Q: The target is a transposase IS4-like domain-containing protein from Lachnospiraceae.

Target sequence: MNIQQIKQDSETKAFRRLAARIKKDFPRLPILLLCDSLYAGEPVFDICKKNYWDYIIRYKTGSIKSIMEEYEAIPKKGCGKTPKTEFLSGIGYKKHEVNVLKFEENQMRKKKIVTVKFQWLTNIV

Starting minibinder: MRYIPVVIPIDEDEIIVLVLDNGKIVFKQLPVSFSEIKSEPIPIKLGENIRATIRKYEDNVFLLDVEVD

Computed backbone of the complex, before any changes:
Amino acid sequence: MNIQQIKQDSETKAFRRLAARIKKDFPRLPILLLCDSLYAGEPVFDICKKNYWDYIIRYKTGSIKSIMEEYEAIPKKGCGKTPKTEFLSGIGYKKHEVNVLKFEENQMRKKKIVTVKFQWLTNIV
Amino acid sequence: MRYIPVVIPIDEDEIIVLVLDNGKIVFKQLPVSFSEIKSEPIPIKLGENIRATIRKYEDNVFLLDVEVD
Repeated sequence: MNIQQIKQDSETKAFRRLAARIKKDFPRLPILLLCDSLYAGEPVFDICKKNYWDYIIRYKTGSIKSIMEEYEAIPKKGCGKTPKTEFLSGIGYKKHEVNVLKFEENQMRKKKIVTVKFQWLTNIV
Repeated sequence: MRYIPVVIPIDEDEIIVLVLDNGKIVFKQLPVSFSEIKSEPIPIKLGENIRATIRKYEDNVFLLDVEVD
């Protein structure tokens, strides 16, 4: 078991306790979980399905802060053929169907074009 | 529909907040660091017409209440 698996097991136990507190505090409110990539797994999907909660869980490969703000602020004319957003629905994972949202943008960095990619998992359609 | 986003950051203070805007998912960067957020709700601006309040629910867990005009 590697270090990331050990962290994931510990966070899974803490997450189950947290989810119980959230359900107790907000038993009828719609909840949207925004989680780091360590939470991508069956425990979060199970709890969200049980409680009718939505989730958006990050696959972390880079920064998306200023890039996403520019993406939403810039008119989409297709110049440079990016940024791209791709939505893939109905991906099976154990007993769950998971959607994937991908964002890809080419950036000019130090006289070179660099592709920046981000991914999220969600049950929002 | 209005959600109560629950933000669970783990190892970084970089935060992306997702907001539903006319049925679209819009990513916004949080304009404050997690260390600045306490149990008292504070107002934040996530864009031209997107306002929210954020507060600490417990360690490493934050609640975001978003209003989109």

A: All structures and outcomes here come from comparing computed models, and none is measured.

Q: The first trial edits the starting binder with p.Val6Leu/p.Val26Thr. Its Val6, in the first strand, touches target Ile22 and Leu33 and makes backbone hydrogen bonds with Leu32 and Leu34. Val26 has no stable contact. Where does predicted binding stand against the reference, the best design so far?

A: Behind it, and the variant cannot be placed reliably. Leucine may crowd a site that suits valine, but the threonine could also be responsible.

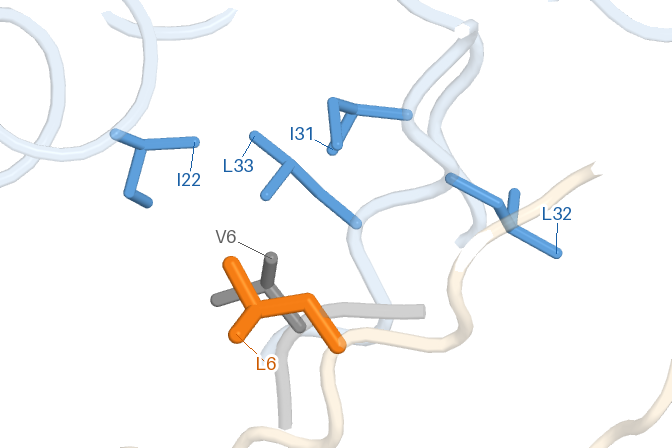
Binder edit p.Val6Leu beside target Ile22, Ile31, Leu32 and Leu33, with the old side chain gray, the new one orange and target residues blue. Dashes in these pictures mark polar contacts in a single prediction; the text goes by what most predictions agree on, which may be fewer bonds.

Q: In p.Ile8Val/p.Glu12Ile, binder Ile8 pairs its backbone with target Leu34 and rests against Tyr39, while loop residue Glu12 has no regular partner. Where does this variant land?

A: Below the reference in the predictions, with an uncertain binding mode. Valine is a carbon shorter and may reach target Tyr39 less well, though the loop also loses a charge.

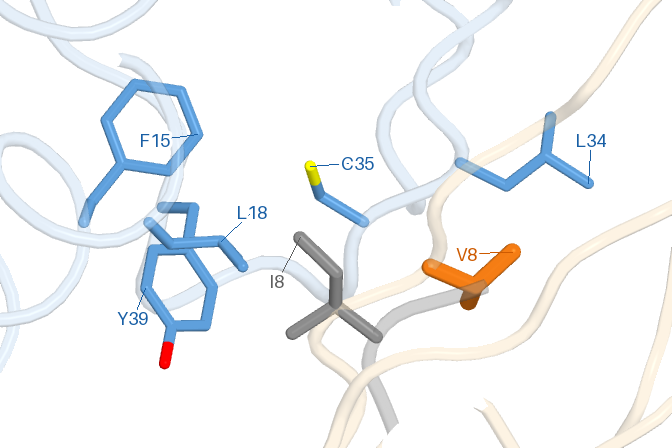
Binder edit p.Ile8Val near target Leu34, Cys35 and Tyr39.

Q: Binder Ile4 touches target Leu29 and Ile31 and pairs with the backbone of Pro30 and Leu32. Binder Tyr57, in the fifth strand, covers target Leu18, Ile22 and Asp25, hydrogen bonding to Asp25 and the Arg21 backbone. Does p.Ile4Val/p.Tyr57Asn help or harm?

A: It harms predicted binding greatly, and no dependable complex emerges. Both side chains shrink, so lost hydrophobic coverage is a plausible cause.

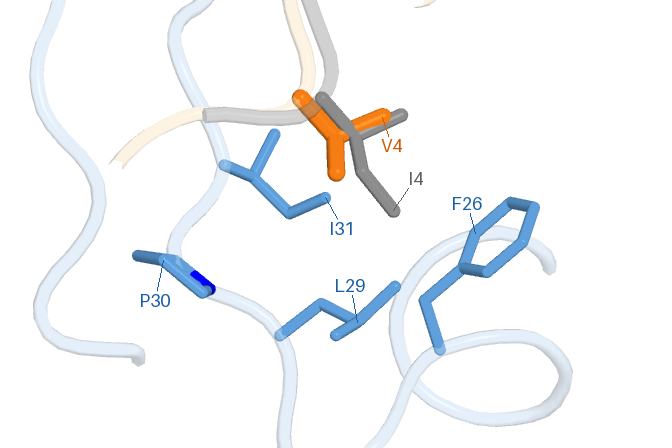
Binder edit p.Ile4Val among target Phe26, Leu29, Pro30 and Ile31.

Q: Binder Val61, in the sixth strand, meets Leu18 on a target helix. Is binding preserved with p.Val61Trp?

A: No, it is predicted to drop sharply, and the binder's position becomes unclear. Tryptophan's double ring is probably too large for the space against that helix.

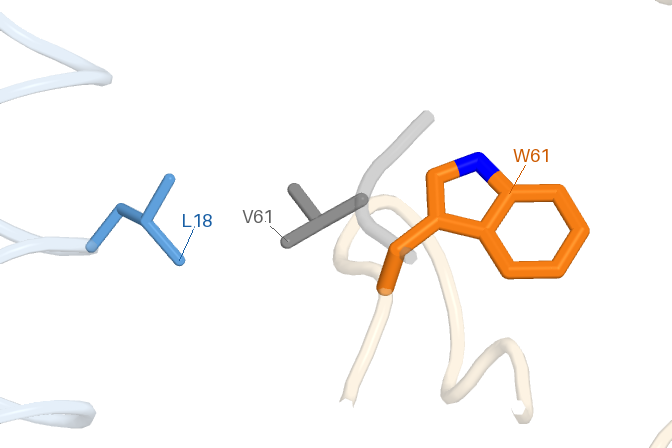
Binder edit p.Val61Trp near target Leu18, with the variant laid onto the earlier design's pose.

Q: Next is p.Ile8Tyr/p.Ile16Leu. Binder Ile8 lies against target Leu34 and Tyr39, and Ile16, in the second strand, makes no lasting contact. Does binding rise?

A: No, computed binding falls, without a trustworthy pose. Both smaller and larger replacements for binder Ile8 fare poorly, suggesting a close fit, although each comes with another edit.

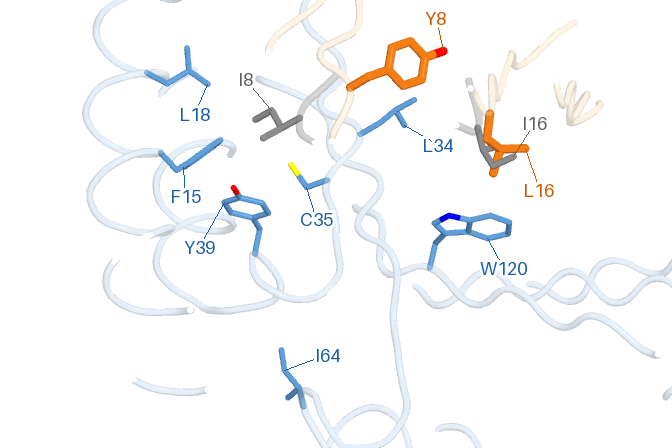
Binder edits p.Ile8Tyr/p.Ile16Leu with target Phe15, Leu18, Leu34, Tyr39 and Trp120.

Q: Glu14, in a binder loop, forms a salt bridge with target Arg58. Where does p.Glu14Asp stand?

A: Far ahead in predicted binding, so it becomes the reference. Asp14 keeps the charge on a shorter side chain but has no consistent target contact, while binder Arg2 now touches target Leu29. These contacts do not explain so large a gain.

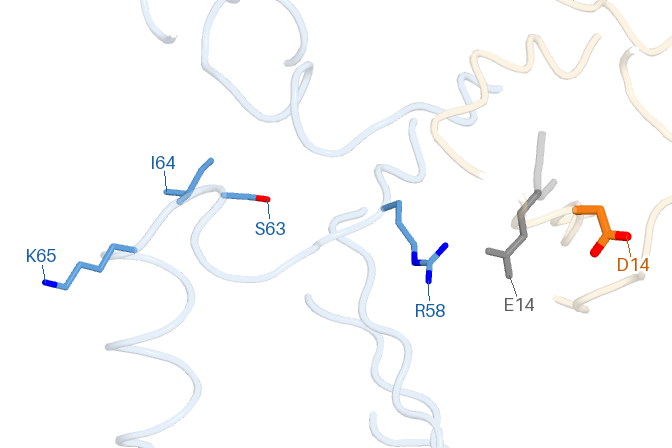
Binder edit p.Glu14Asp near target Arg58, Ser63, Ile64 and Lys65.

Q: Phe27, in the binder's third strand, sits against target Leu101 and Trp120. Where does p.Phe27Ile land?

A: Far below the reference, as modelled. Ile27 touches target Phe103 and Trp120 but leaves Leu101. Binder Ile15 and Val17 gain hydrophobic contacts, yet Ile4 loses its backbone bond to target Leu32, Arg2 leaves Leu29, and binder Asp11 nears the like-charged target Asp36. The cost may lie in this wider rearrangement.

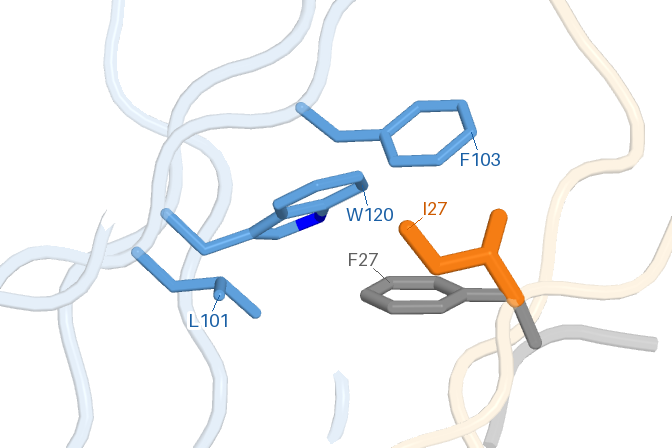
Binder edit p.Phe27Ile facing target Leu101, Phe103 and Trp120.

Q: Binder Val6 nestles against target Ile22 and Leu33, and binder Ile25 against target Leu101 and Ile124. Does p.Val6Trp/p.Ile25Leu help or harm?

A: The prediction is severe harm, with no convincing placement. Tryptophan may obstruct the pairing of binder and target strands, though the leucine's share is unknown.

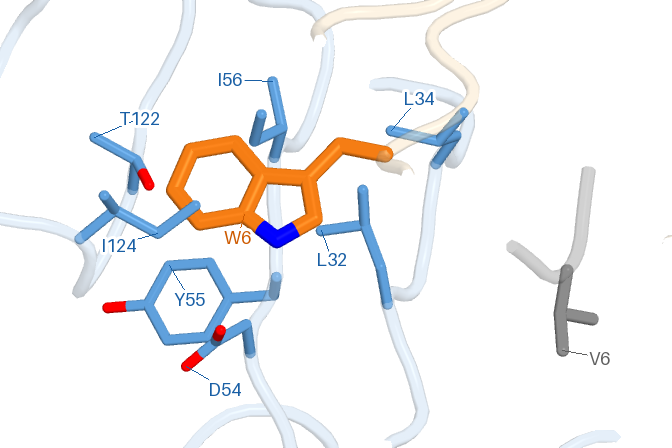
Binder edit p.Val6Trp near target Leu32, Leu34 and Ile56, with the variant laid onto the earlier design's pose.

Q: In p.Leu18Gly/p.Phe27Lys, binder Leu18 is a second-strand residue without a firm target contact, and Phe27 meets target Leu101 and Trp120. Is binding preserved?

A: No, it is expected to be much reduced. Gly18 only grazes target Leu34 and Ile56. Lys27 gives up the hydrophobic patch for a salt bridge with target Glu105, and binder Asp13 loses its bridge to target Arg58. The new charge pair probably cannot replace the ring's contacts, and glycine may loosen the binder's sheet.

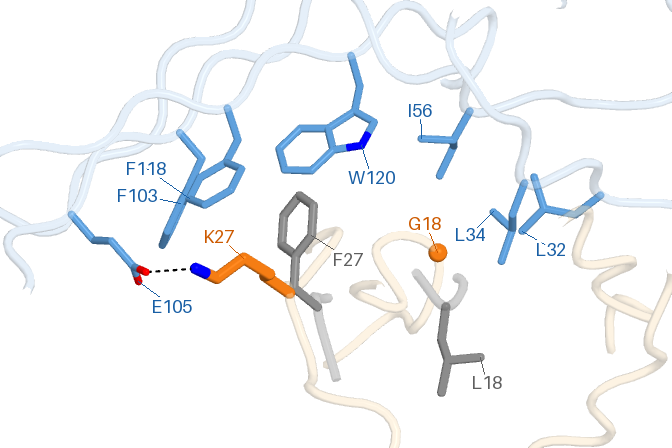
Binder edits p.Leu18Gly/p.Phe27Lys with target Leu34, Ile56, Glu105 and Trp120.

Q: Then comes p.Val6Ala/p.Ile10Lys. Binder Val6 contacts target Ile22 and Leu33, and loop residue Ile10 now leans on target Asp36 and Arg58. Does binding rise?

A: No, it falls steeply in the model, and the binder shifts. Ala6 keeps the backbone bonds but loses both side-chain contacts, and binder Ile4 lets go of target Pro30 and Ile31. Lys10 touches only target Asp36. Alanine may underfill its site, while lysine may be unwelcome near target Arg58 and Lys60.

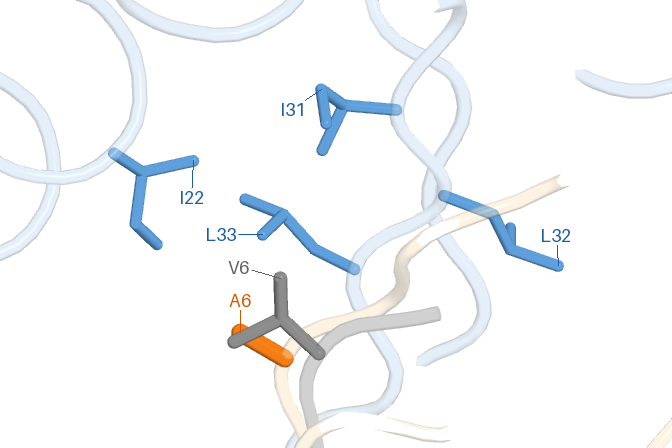
Binder edit p.Val6Ala beside target Ile22, Ile31, Leu32 and Leu33.

Q: With binder Ile10 against target Asp36 and Arg58, and binder Phe27 against target Leu101 and Trp120, where does p.Ile10Arg/p.Phe27His stand?

A: Far behind in the predictions, with the pose in doubt. Arginine again brings positive charge toward basic target residues, and histidine offers the hydrophobic patch a more polar ring. Either could account for it.

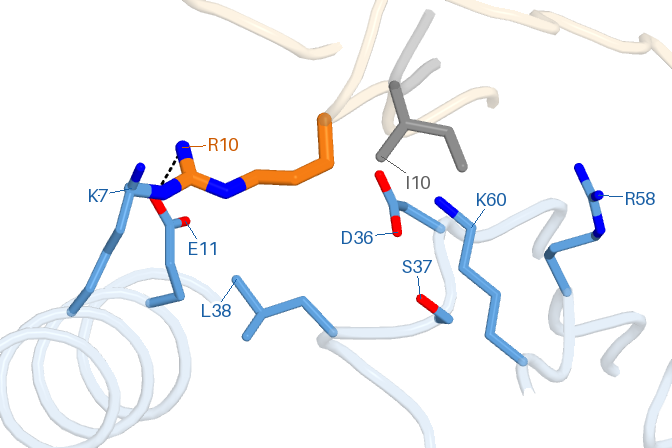
Binder edit p.Ile10Arg near target Asp36, Ser37, Arg58 and Lys60.

Q: Binder Val19 brushes target Leu32 and Ile124. Binder Tyr57 touches target Leu18 and Ile22 and hydrogen bonds to Asp25. Where does p.Val19Ile/p.Tyr57Phe land?

A: Below the reference in computed binding. Ile19 settles against target Ile124. Phe27's fellow aromatic, the new Phe57, meets target Leu18 and Arg21 but loses Ile22 and, lacking a hydroxyl, the bond to Asp25. That bond may matter, though this pair does not isolate it.

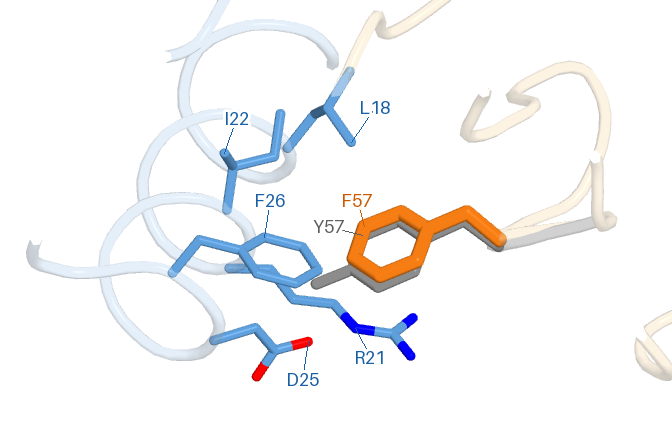
Binder edit p.Tyr57Phe beside target Leu18, Arg21, Ile22 and Asp25.

Q: Binder Pro5, in the first strand, lightly touches target Leu32 and Leu34, while Ile10 rests on target Asp36 and Arg58. Does p.Pro5Ala/p.Ile10Glu help or harm?

A: It helps predicted binding, and this variant, still carrying Asp14, becomes the reference. Ala5 fits against target Leu32 and Leu34. Glu10 lies close to the like-charged target Asp36, but hydrogen bonds to Ser37's side chain and backbone and forms a salt bridge with Lys60. Binder Asp14 takes over the bridge to target Arg58 from Asp13, and binder Ile15 and Val17 reach target Phe118 and Trp120. Alanine may suit a strand better than proline, and an acid may suit this polar site, but the credit cannot be divided.

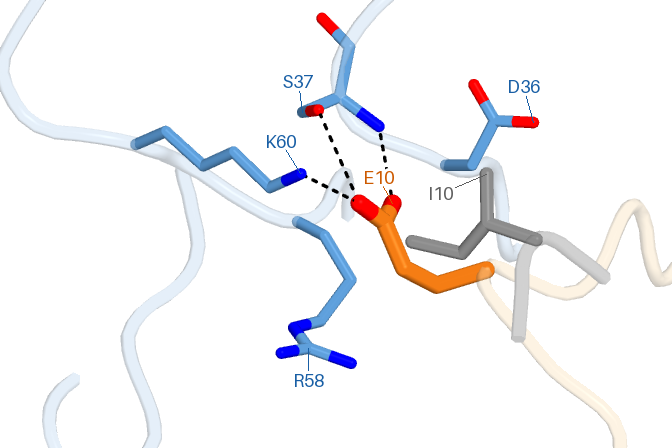
Binder edit p.Ile10Glu among target Asp36, Ser37, Arg58 and Lys60.

Q: Arg55, in the binder's fifth strand, skims target Phe26, and binder Val61 meets target Leu18. Is binding preserved with p.Arg55Ile/p.Val61Trp?

A: No, the predicted loss is large, and the arrangement is unresolved. Trp61 also fares badly alone, so its bulk is the likelier cause.

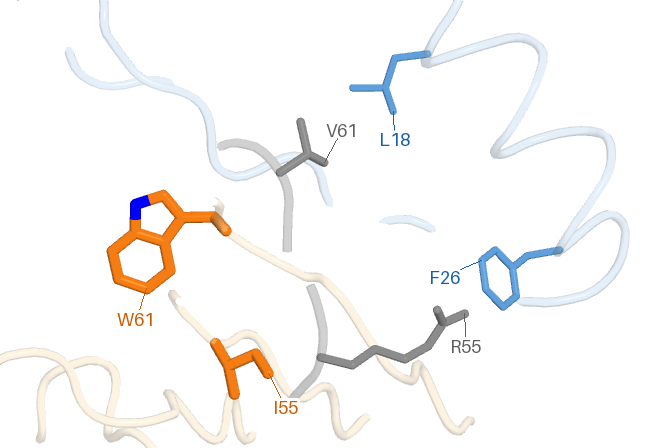
Binder edits p.Arg55Ile/p.Val61Trp near target Leu18 and Phe26, with the variant laid onto the earlier design's pose.

Q: In the current reference, binder Phe27 touches target Leu101, Phe103 and Trp120. Does binding rise with p.Phe27Ile here?

A: No, predicted binding stays about flat, and the reference is kept. Ile27 retains only target Phe103, and the bridge from binder Asp14 to target Arg58 disappears. Binder Leu18 gains target Ile56 and Trp120, and binder Leu20 gains target Leu32, which may compensate. The same edit is very costly before p.Pro5Ala/p.Ile10Glu, so its effect appears to depend on the rest of the binder.

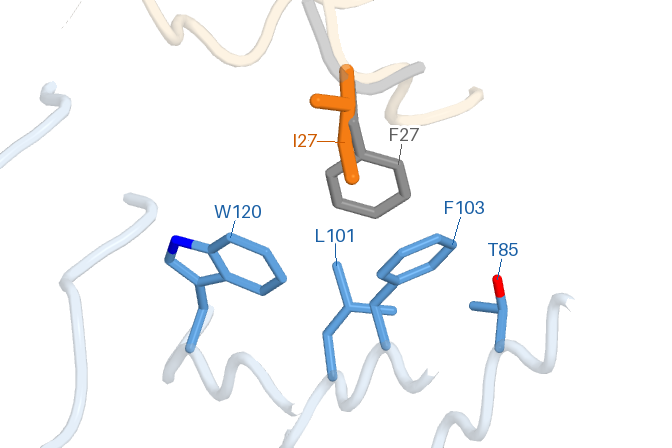
Binder edit p.Phe27Ile beside target Thr85, Leu101, Phe103 and Trp120.

Q: Binder Asp14 bridges to target Arg58, and Phe27 has those same hydrophobic partners. Where does p.Asp14Glu/p.Phe27Ile stand?

A: About level in the predictions, leaving the reference unchanged. Glu14 has no persistent contact, but binder Asp13 picks up target Arg58. Ile27 touches target Phe103 and Trp120. Neighboring acids seem able to substitute for each other, and the earlier advantage of Asp14 is not evident in this setting.

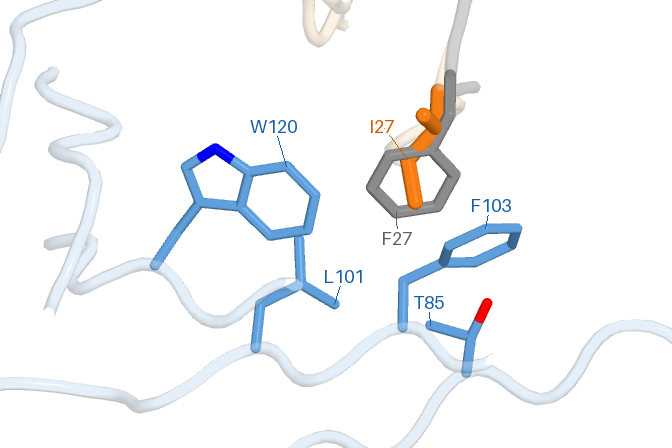
Binder edit p.Phe27Ile with target Thr85, Leu101, Phe103 and Trp120.

Q: Which design is best overall?

A: The one carrying p.Pro5Ala/p.Ile10Glu/p.Glu14Asp. It is predicted to bind far better than the start, with a confidently modelled interface.

Final sequence: MRYIAVVIPEDEDDIIVLVLDNGKIVFKQLPVSFSEIKSEPIPIKLGENIRATIRKYEDNVFLLDVEVD

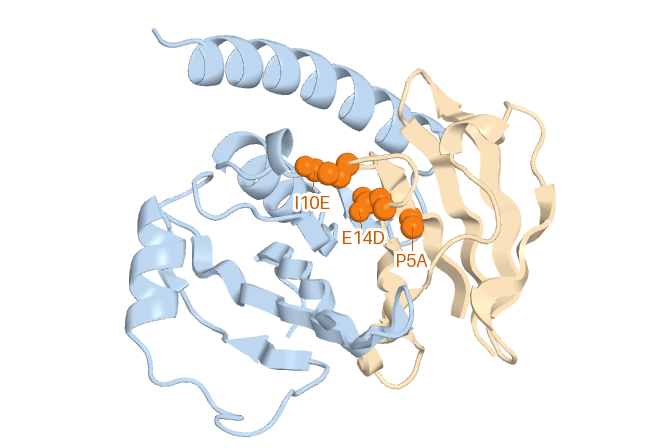
The whole final complex, with the target pale blue, the binder pale orange and side chains that differ from the start as orange spheres.

Q: What does this target want from a binder?

A: The predictions favor a strand whose backbone pairs with the target from Pro30 to Asp36, with binder Ile4, Val6 and Ile8 supplying medium-sized, branched hydrophobic side chains. Against the target helix, they favor binder Tyr57, whose ring covers Leu18 and Ile22 while its hydroxyl reaches Asp25, and a compact Val61.

Binder Ile15, Val17, Ile25 and Phe27 cover the hydrophobic face around target Leu101, Phe103 and Trp120, with isoleucine tolerated at position 27 only in the later background. The favored loop is acidic, with binder Glu10, introduced alongside Ala5, meeting target Ser37 and Lys60, and an acid at position 13 or 14 meeting Arg58.

The clearest thing to avoid is tryptophan at binder position 61. On the weaker evidence of paired edits, the predictions also disfavor resizing positions 4, 6 or 8, positive charge at 10, polar residues at 27 and replacing Tyr57.